# Nanobody substitutions against a bacterial HypC/HybG/HupF family hydrogenase formation chaperone

Target sequence: MCLAVPAKIVAIEADTATIDVDGVRRPVNVSLVRDPKVGEYVIVHAGFAIQKWSESDVDEWRKIQEEMHSLE

Starting nanobody, numbered sequentially along the chain as the target is: QVQLQESGGGLVQAGGSLRLSCAASGRTDSLGIMGWFRQAPGKEREFVAAIILALGNTNYADSVKGRFTISRDNAKNTVYLQMNSLKPEDTAVYYCAAAEEDNTSPQFDYWGQGTQVTVSS

Predicted starting complex, target first:
């Protein structure tokens, strides 16, 4: 099972969105998710957004990342 | 290096059912996602359903949720679309599409030739 990393939608044109992951931007197909919007987070697989994340899911993920970095 | 062949289309009365198949051949062990799209005359091609082959996660267009089910048989390298409660507006050419597991582009890598589905009122 691959560990999912949320990616932020920063632009959308037709079925292609630009996502940002830690400052790295890439195109992703968003035709598989309902009502994609700039500012939302998605889980990406094989160049496709497959699921949207809620703000609470993203907040929880961020807390886990901060805890991991503080243990380094 | 992968070929997709759709089958199972045809003519059916409204309220009826059809099951489409998409058989993949070639280097199929590298595929990560498969899906169905459709195109009615005079309209743009639209998403219908997709499945993540390793994980089994599925997504559907709103217009088909509750009526269509996508499934897979990894042993046969085949994906199915079970279409129930068909309506005349489901009439279209249905296309199978696939992308490699390591694909990073926003486009599907492979497309089938399509199979006609016609739903009569």
């Amino acid at each position: 099972m691959c560990l999912a990393v949320p990616a932020k939608i920063v632009a959308i044109e037709a079925d292609t969105a630009t996502i940002d992951v830690d400052g790295v931007r890439r195109p992703v197909n968003v035709s598989l998710v309902r009502d994609p919007k700039v500012g939302e987070y998605v889980i990406v697989h094989a160049g496709f957004a497959i699921q949207k994340w809620s703000e609470s899911d993203v907040d929880e993920w961020r807390k886990i990342q901060e805890e991991m970095h503080s243990l380094e | 290096q992968v070929q997709l062949q759709e089958s199972g289309g045809g003519l059916v009365q409204a309220g009826g059912s059809l099951r489409l198949s998409c058989a993949a051949s070639g280097r199929t062990d590298s595929l990560g996602i498969m899906g169905w799209f459709r195109q009615a005359p005079g309209k743009e091609r639209e998403f219908v359903a997709a499945i993540i082959l390793a994980l089994g996660n599925t997504n559907y267009a709103d217009s088909v949720k509750g009526r269509f089910t996508i499934s897979r048989d990894n042993a046969k390298n085949t994906v199915y679309l079970q279409m129930n409660s068909l309506k005349p507006e489901d009439t279209a050419v249905y296309y199978c599409a696939a992308a490699e597991e390591d694909n990073t582009s926003p486009q599907f890598d492979y497309w089938g030739q399509g199979t006609q589905v016609t739903v009569s009122s």

All structures here are computed, and each verdict rests on a predicted interface rather than a measured affinity.

## CDR3 and the surrounding loops

Trial 1 puts leucine in place of Ala99 and aspartate in place of Asn103, which is predicted to render the binder less potent than its parent, the starting design. Ala99 grazes target Phe48, while Asn103 rests on target Ala46 and hydrogen-bonds to the backbone there and at Gly47. Aspartate cannot donate a side-chain hydrogen bond, and leucine may crowd the site, but the variant has no reliable pose to test either idea.

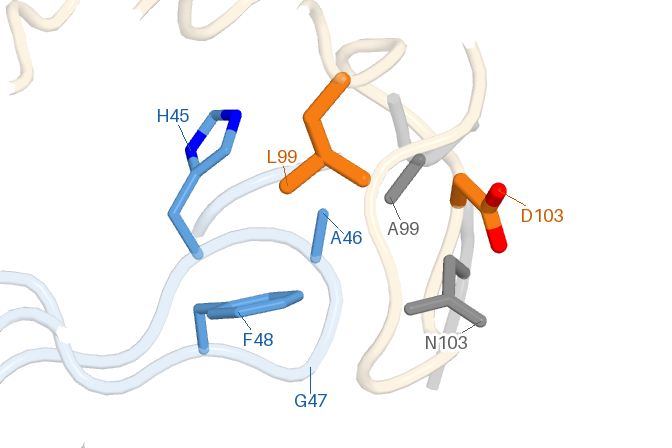
Asp103 and Leu99 near target His45, Ala46, Gly47 and Phe48, with old side chains gray, new ones orange and target residues blue. These views use one predicted model apiece and draw its polar contacts as dashes; only those that persist from model to model count as bonds in the text.

In trial 2, the predicted affinity conferred by leucine in place of Phe108 trails the parent's. Phe108 lies against target Phe48. The variant cannot be placed confidently, but a smaller, non-aromatic side chain probably covers that ring less well.

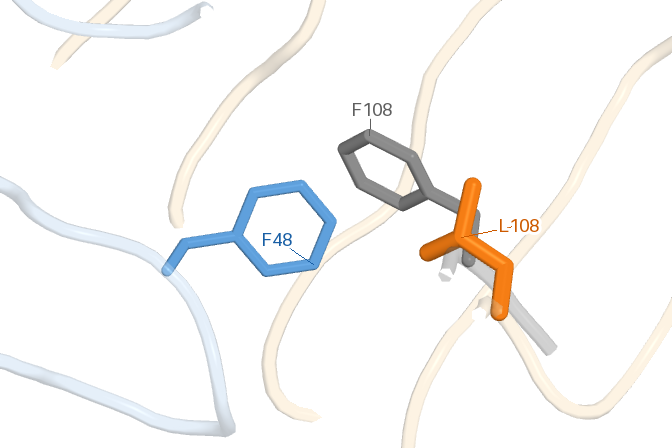
Leucine in place of Phe108, beside target Phe48.

Trial 3 has aspartate in place of Gly56 and glycine in place of Pro106, and we would expect binding on par with the parent's. Gly56 has no stable contact, whereas Pro106 sits against target Thr16, Pro27, Val28 and Asn29, with a backbone hydrogen bond to the last. Removing that ring might seem costly, and the tie is doubtful because the variant's pose is uncertain.

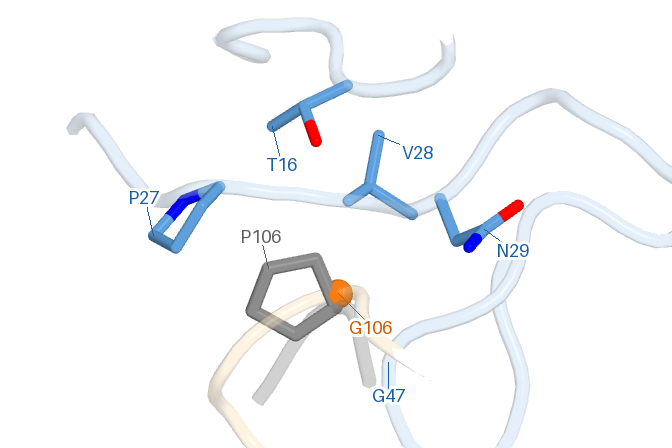
Glycine in place of Pro106, near target Thr16, Pro27, Val28 and Asn29.

In trial 4, serine in place of Asp29 appears inconsequential for predicted binding. Neither residue at this CDR1 position holds onto the target, so the lost charge probably matters little.

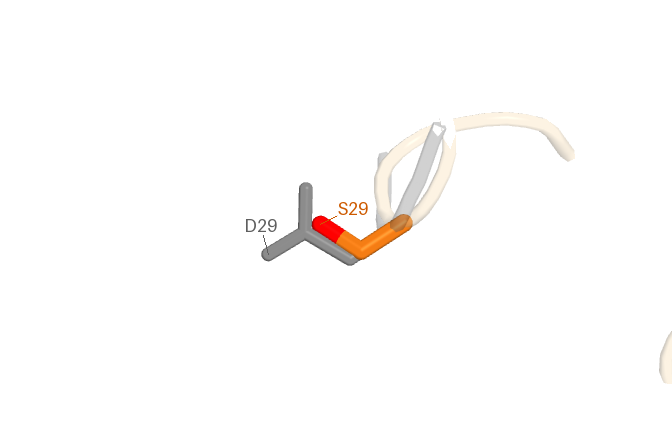
Serine in place of Asp29, with no target residue close enough to draw.

Trial 5 brings arginine in place of Glu101 and glutamate in place of Pro106, and the modelled outcome is a loss. Glu101 hydrogen-bonds to target His45, and arginine cannot take over as an acceptor. Glutamate, meanwhile, puts a charge where proline meets a partly nonpolar surface. With no dependable pose, either could be responsible.

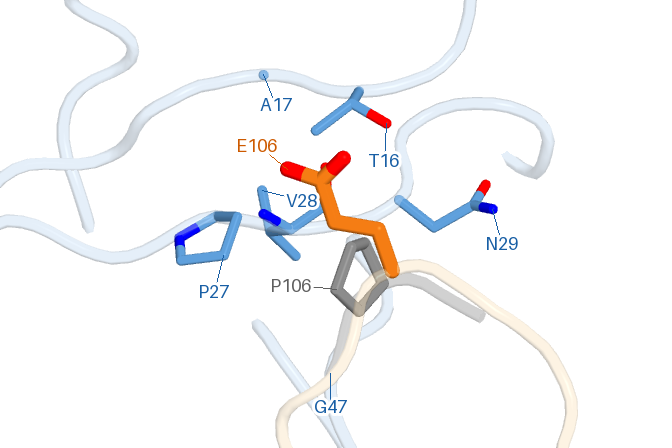
Glutamate in place of Pro106, laid onto the parent's pose near target Thr16, Pro27, Val28 and Asn29.

Trial 6 introduces leucine in place of Thr58 and asparagine in place of Pro106, which the model suggests will enhance binding. Position 58, in CDR2, has no lasting contact before or after. Asn106 keeps the packing on target Val28 and Asn29 and the backbone hydrogen bond, but lets go of Thr16 and Pro27. Elsewhere, binder Ile33 reaches target Ala46, while binder Asn103 loses its hydrogen bond to that residue. These contacts do not readily explain the gain. The variant becomes the parent.

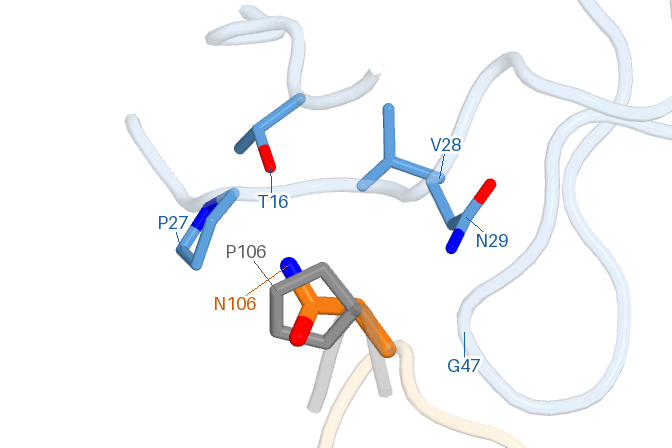
Asparagine in place of Pro106, near target Thr16, Pro27, Val28 and Asn29.

## Around the target's His45 and Ile50

In trial 7, aspartate in place of Asn59 and arginine in place of Asn103 are predicted to render the binder far less potent. Asn59 hydrogen-bonds to the backbone of target Leu32 and Ile50, and Asn103 touches target Ala46. No trustworthy pose emerges. Aspartate may be repelled by backbone carbonyls that an amide can satisfy, and arginine may be too long for its site.

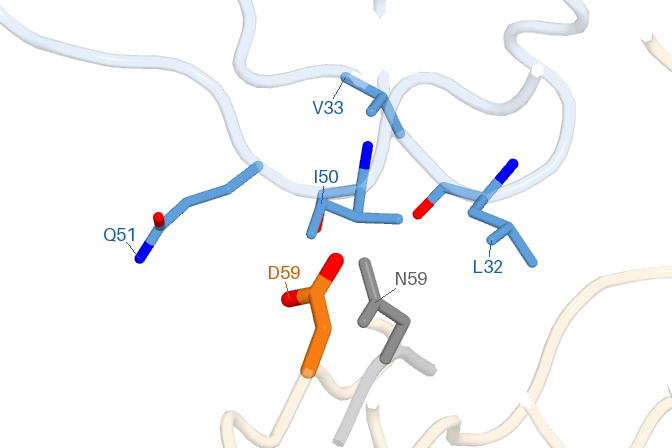
Aspartate in place of Asn59, near target Leu32, Val33, Ile50 and Gln51.

Trial 8 has aspartate in place of Ile33 and tyrosine in place of Ile52, and its computed affinity falls far behind the parent's. Ile33 lies on target Ala46 and Phe48, and Ile52 on target His45 and Ile50. Burying a charge or wedging in a ring could each spoil this largely hydrophobic patch, though the variant's placement is unresolved.

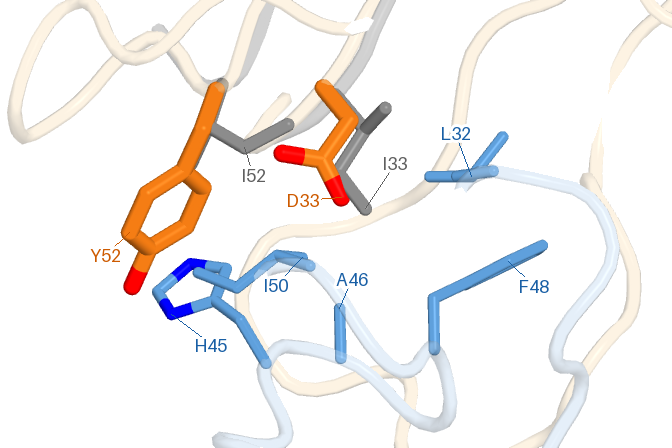
Tyr52 and Asp33 laid onto the parent's pose, near target Leu32, His45, Ala46, Phe48 and Ile50.

For trial 9, with aspartate in place of Asn57 and tryptophan in place of Glu101, we would expect much weaker binding. Asn57 only brushes target Gln51, but Glu101 both touches and hydrogen-bonds to target His45. Tryptophan, like arginine earlier, removes the carboxylate and adds bulk. That makes it a plausible cause, although the pose is unreliable and Asp57 may contribute.

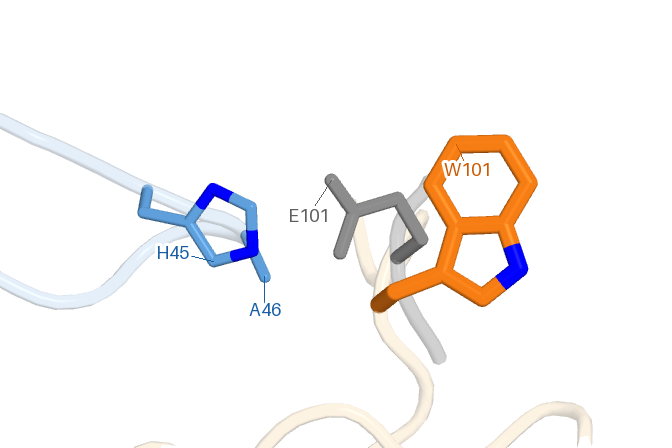
Tryptophan in place of Glu101, near target His45 and Ala46.

In trial 10, phenylalanine in place of Asn59 and aspartate in place of Glu100 appear detrimental to predicted binding. Phe59 lies against target Leu32 and Ile50 but gives up the hydrogen bonds to their backbone, while position 100 still just skims target Ala46. Binder Phe47 and Ala50 lose touch with target Ser31 and Leu32, respectively. Binder Asn103 regains its hydrogen bond, and Asn106 trades target Asn29 packing for Pro27. The likeliest reading is that nonpolar contact at 59 does not compensate for the missing amide.

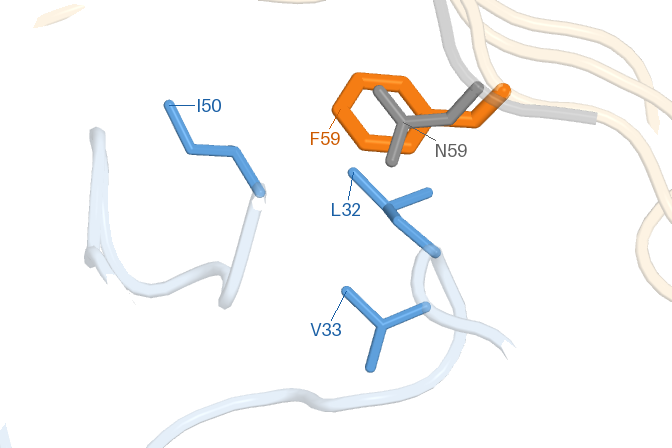
Phenylalanine in place of Asn59, near target Leu32, Val33 and Ile50.

## Near the target's Asn29 and Phe48

In trial 11, the predicted outcome of glutamate in place of Gln107 is no change. Each side chain only grazes target Asn29 and Phe48, so the charge can probably stay solvated. New packing of binder Leu55 on target His45, and of binder Asn106 on target Pro27, brings no evident benefit.

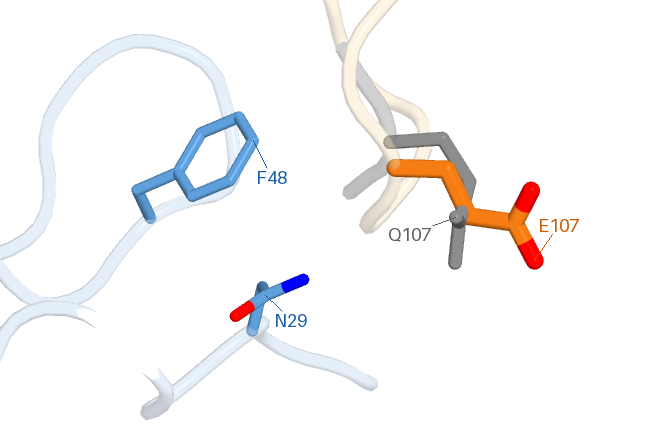
Glutamate in place of Gln107, near target Asn29 and Phe48.

Trial 12 puts valine in place of Leu55 and glycine in place of Asn106, which the model indicates will greatly diminish binding. Leu55 lightly touches target His45 and Ile50, and Asn106 sits on target Val28 and Asn29. Glycine could loosen CDR3, yet it came with no clear penalty in trial 3. Val55 or the combination may therefore matter, and the uncertain pose cannot settle which.

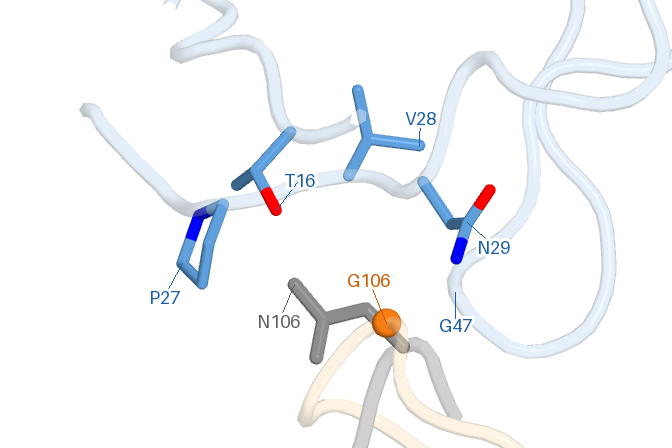
Glycine in place of Asn106, near target Thr16, Pro27, Val28 and Asn29.

In trial 13, proline in place of Asn106 is predicted to render the binder more potent. The ring recovers target Thr16 and Pro27 while keeping the Val28 and Asn29 contacts, and it may also stiffen the loop. Binder Asn103 again hydrogen-bonds to the backbone of target Ala46, and binder Leu55 meets target His45. This new parent differs from the start only by Leu58, so that substitution evidently accounts for the gain in trial 6, by a route the contacts do not reveal.

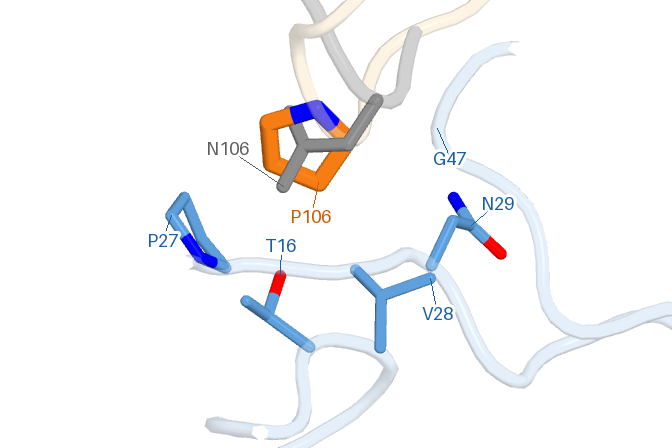
Proline in place of Asn106, near target Thr16, Pro27, Val28 and Asn29.

In trial 14, the modelled affinity conferred by phenylalanine in place of Ile33 is far below the parent's. Ile33 fits against target Ala46 and Phe48, and the variant finds no convincing pose. Since both residues are hydrophobic, size and shape are the probable problem.

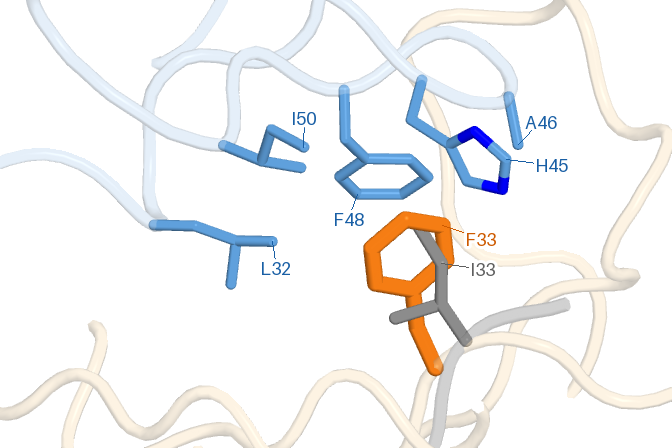
Phenylalanine in place of Ile33, near target Leu32, His45, Ala46, Phe48 and Ile50.

## CDR2 and the target's Ile50–Gln51 strand

For trial 15, with glutamine in place of Asn57 and valine in place of Ala99, we would expect stronger binding. Asn57 scarcely reaches target Ile50, whereas the longer Gln57 hydrogen-bonds to its backbone and to target Gln51, which it also lies against. Val99, like alanine, rests on target Phe48. Binder Ile33 extends to target Leu32 and His45, while binder Leu55 leaves His45 and Phe108 leaves Leu32. Glutamine's reach is an attractive explanation, but neither substitution is tested alone. Both are carried forward.

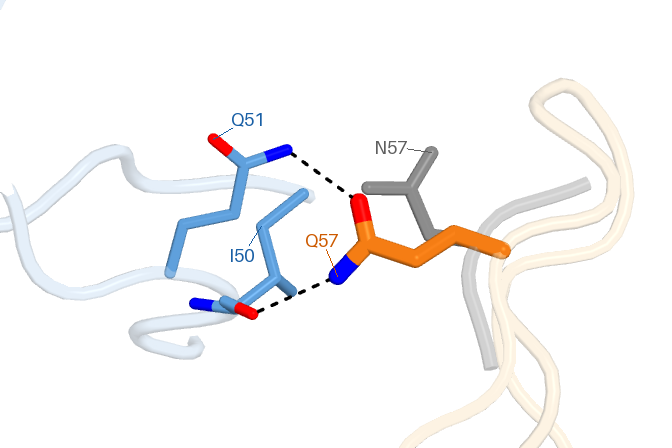
Glutamine in place of Asn57, beside target Ile50 and Gln51.

In trial 16, threonine in place of Ile52 and aspartate in place of Asn59 appear severely detrimental to predicted binding. Threonine offers less nonpolar surface to target His45 and Ile50, and aspartate again removes the amide that bonds to the target's backbone. The pose is in doubt, and the two effects cannot be separated.

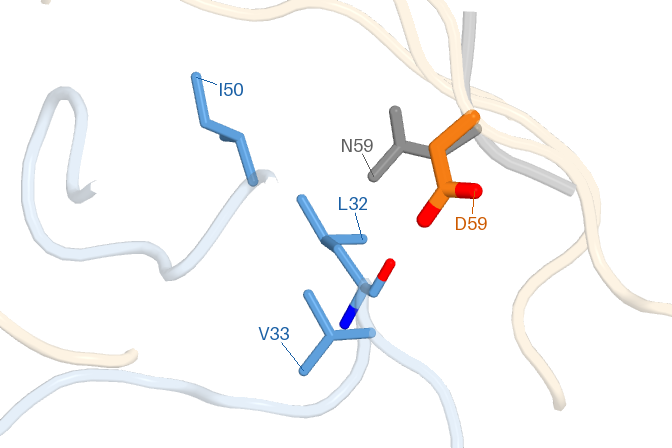
Aspartate in place of Asn59, near target Leu32, Val33 and Ile50.

## What the target asks of a binder

The best design is that of trial 15, carrying Gln57, Leu58 and Val99. It has a confidently modelled interface and is predicted to bind far better than the start.

Final sequence: QVQLQESGGGLVQAGGSLRLSCAASGRTDSLGIMGWFRQAPGKEREFVAAIILALGQLNYADSVKGRFTISRDNAKNTVYLQMNSLKPEDTAVYYCAAVEEDNTSPQFDYWGQGTQVTVSS

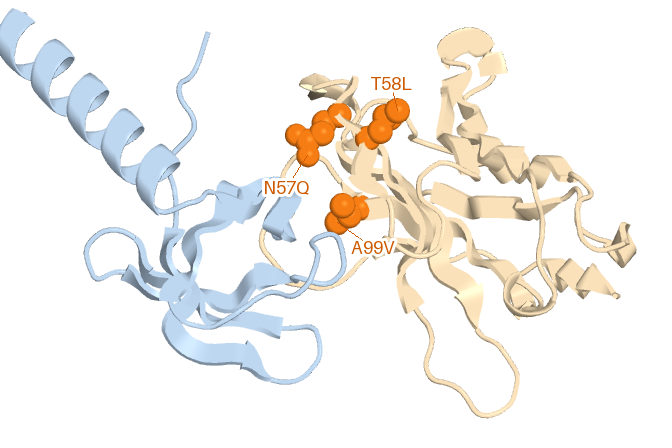
The final complex, with the target pale blue, the binder pale orange and side chains that differ from the start as orange spheres.

The predictions favor a closely fitted hydrophobic center: isoleucines at binder positions 33 and 52, a small residue such as valine at 99, and phenylalanine at 108, together covering target Leu32, His45, Ala46, Phe48 and Ile50. Around it they favor neutral amides at 57, 59 and 103 for the target's backbone, glutamate at 101 for target His45, and proline at 106 against target Thr16 and Pro27 to Asn29. Leucine at 58 helps for reasons unexplained. Binder Phe47 and Ala50 on target Leu32, and the salt bridge from binder Asp62 to target Arg34, complete the interface but go untested.

Binder positions 29 and 107 seem tolerant. The clearest substitutions to avoid are phenylalanine at 33 and leucine at 108. On the weaker evidence of paired substitutions, the predictions also disfavor a charge at 33, replacing Ile52, losing the amide at 59 or 103, and bulky residues in place of Glu101.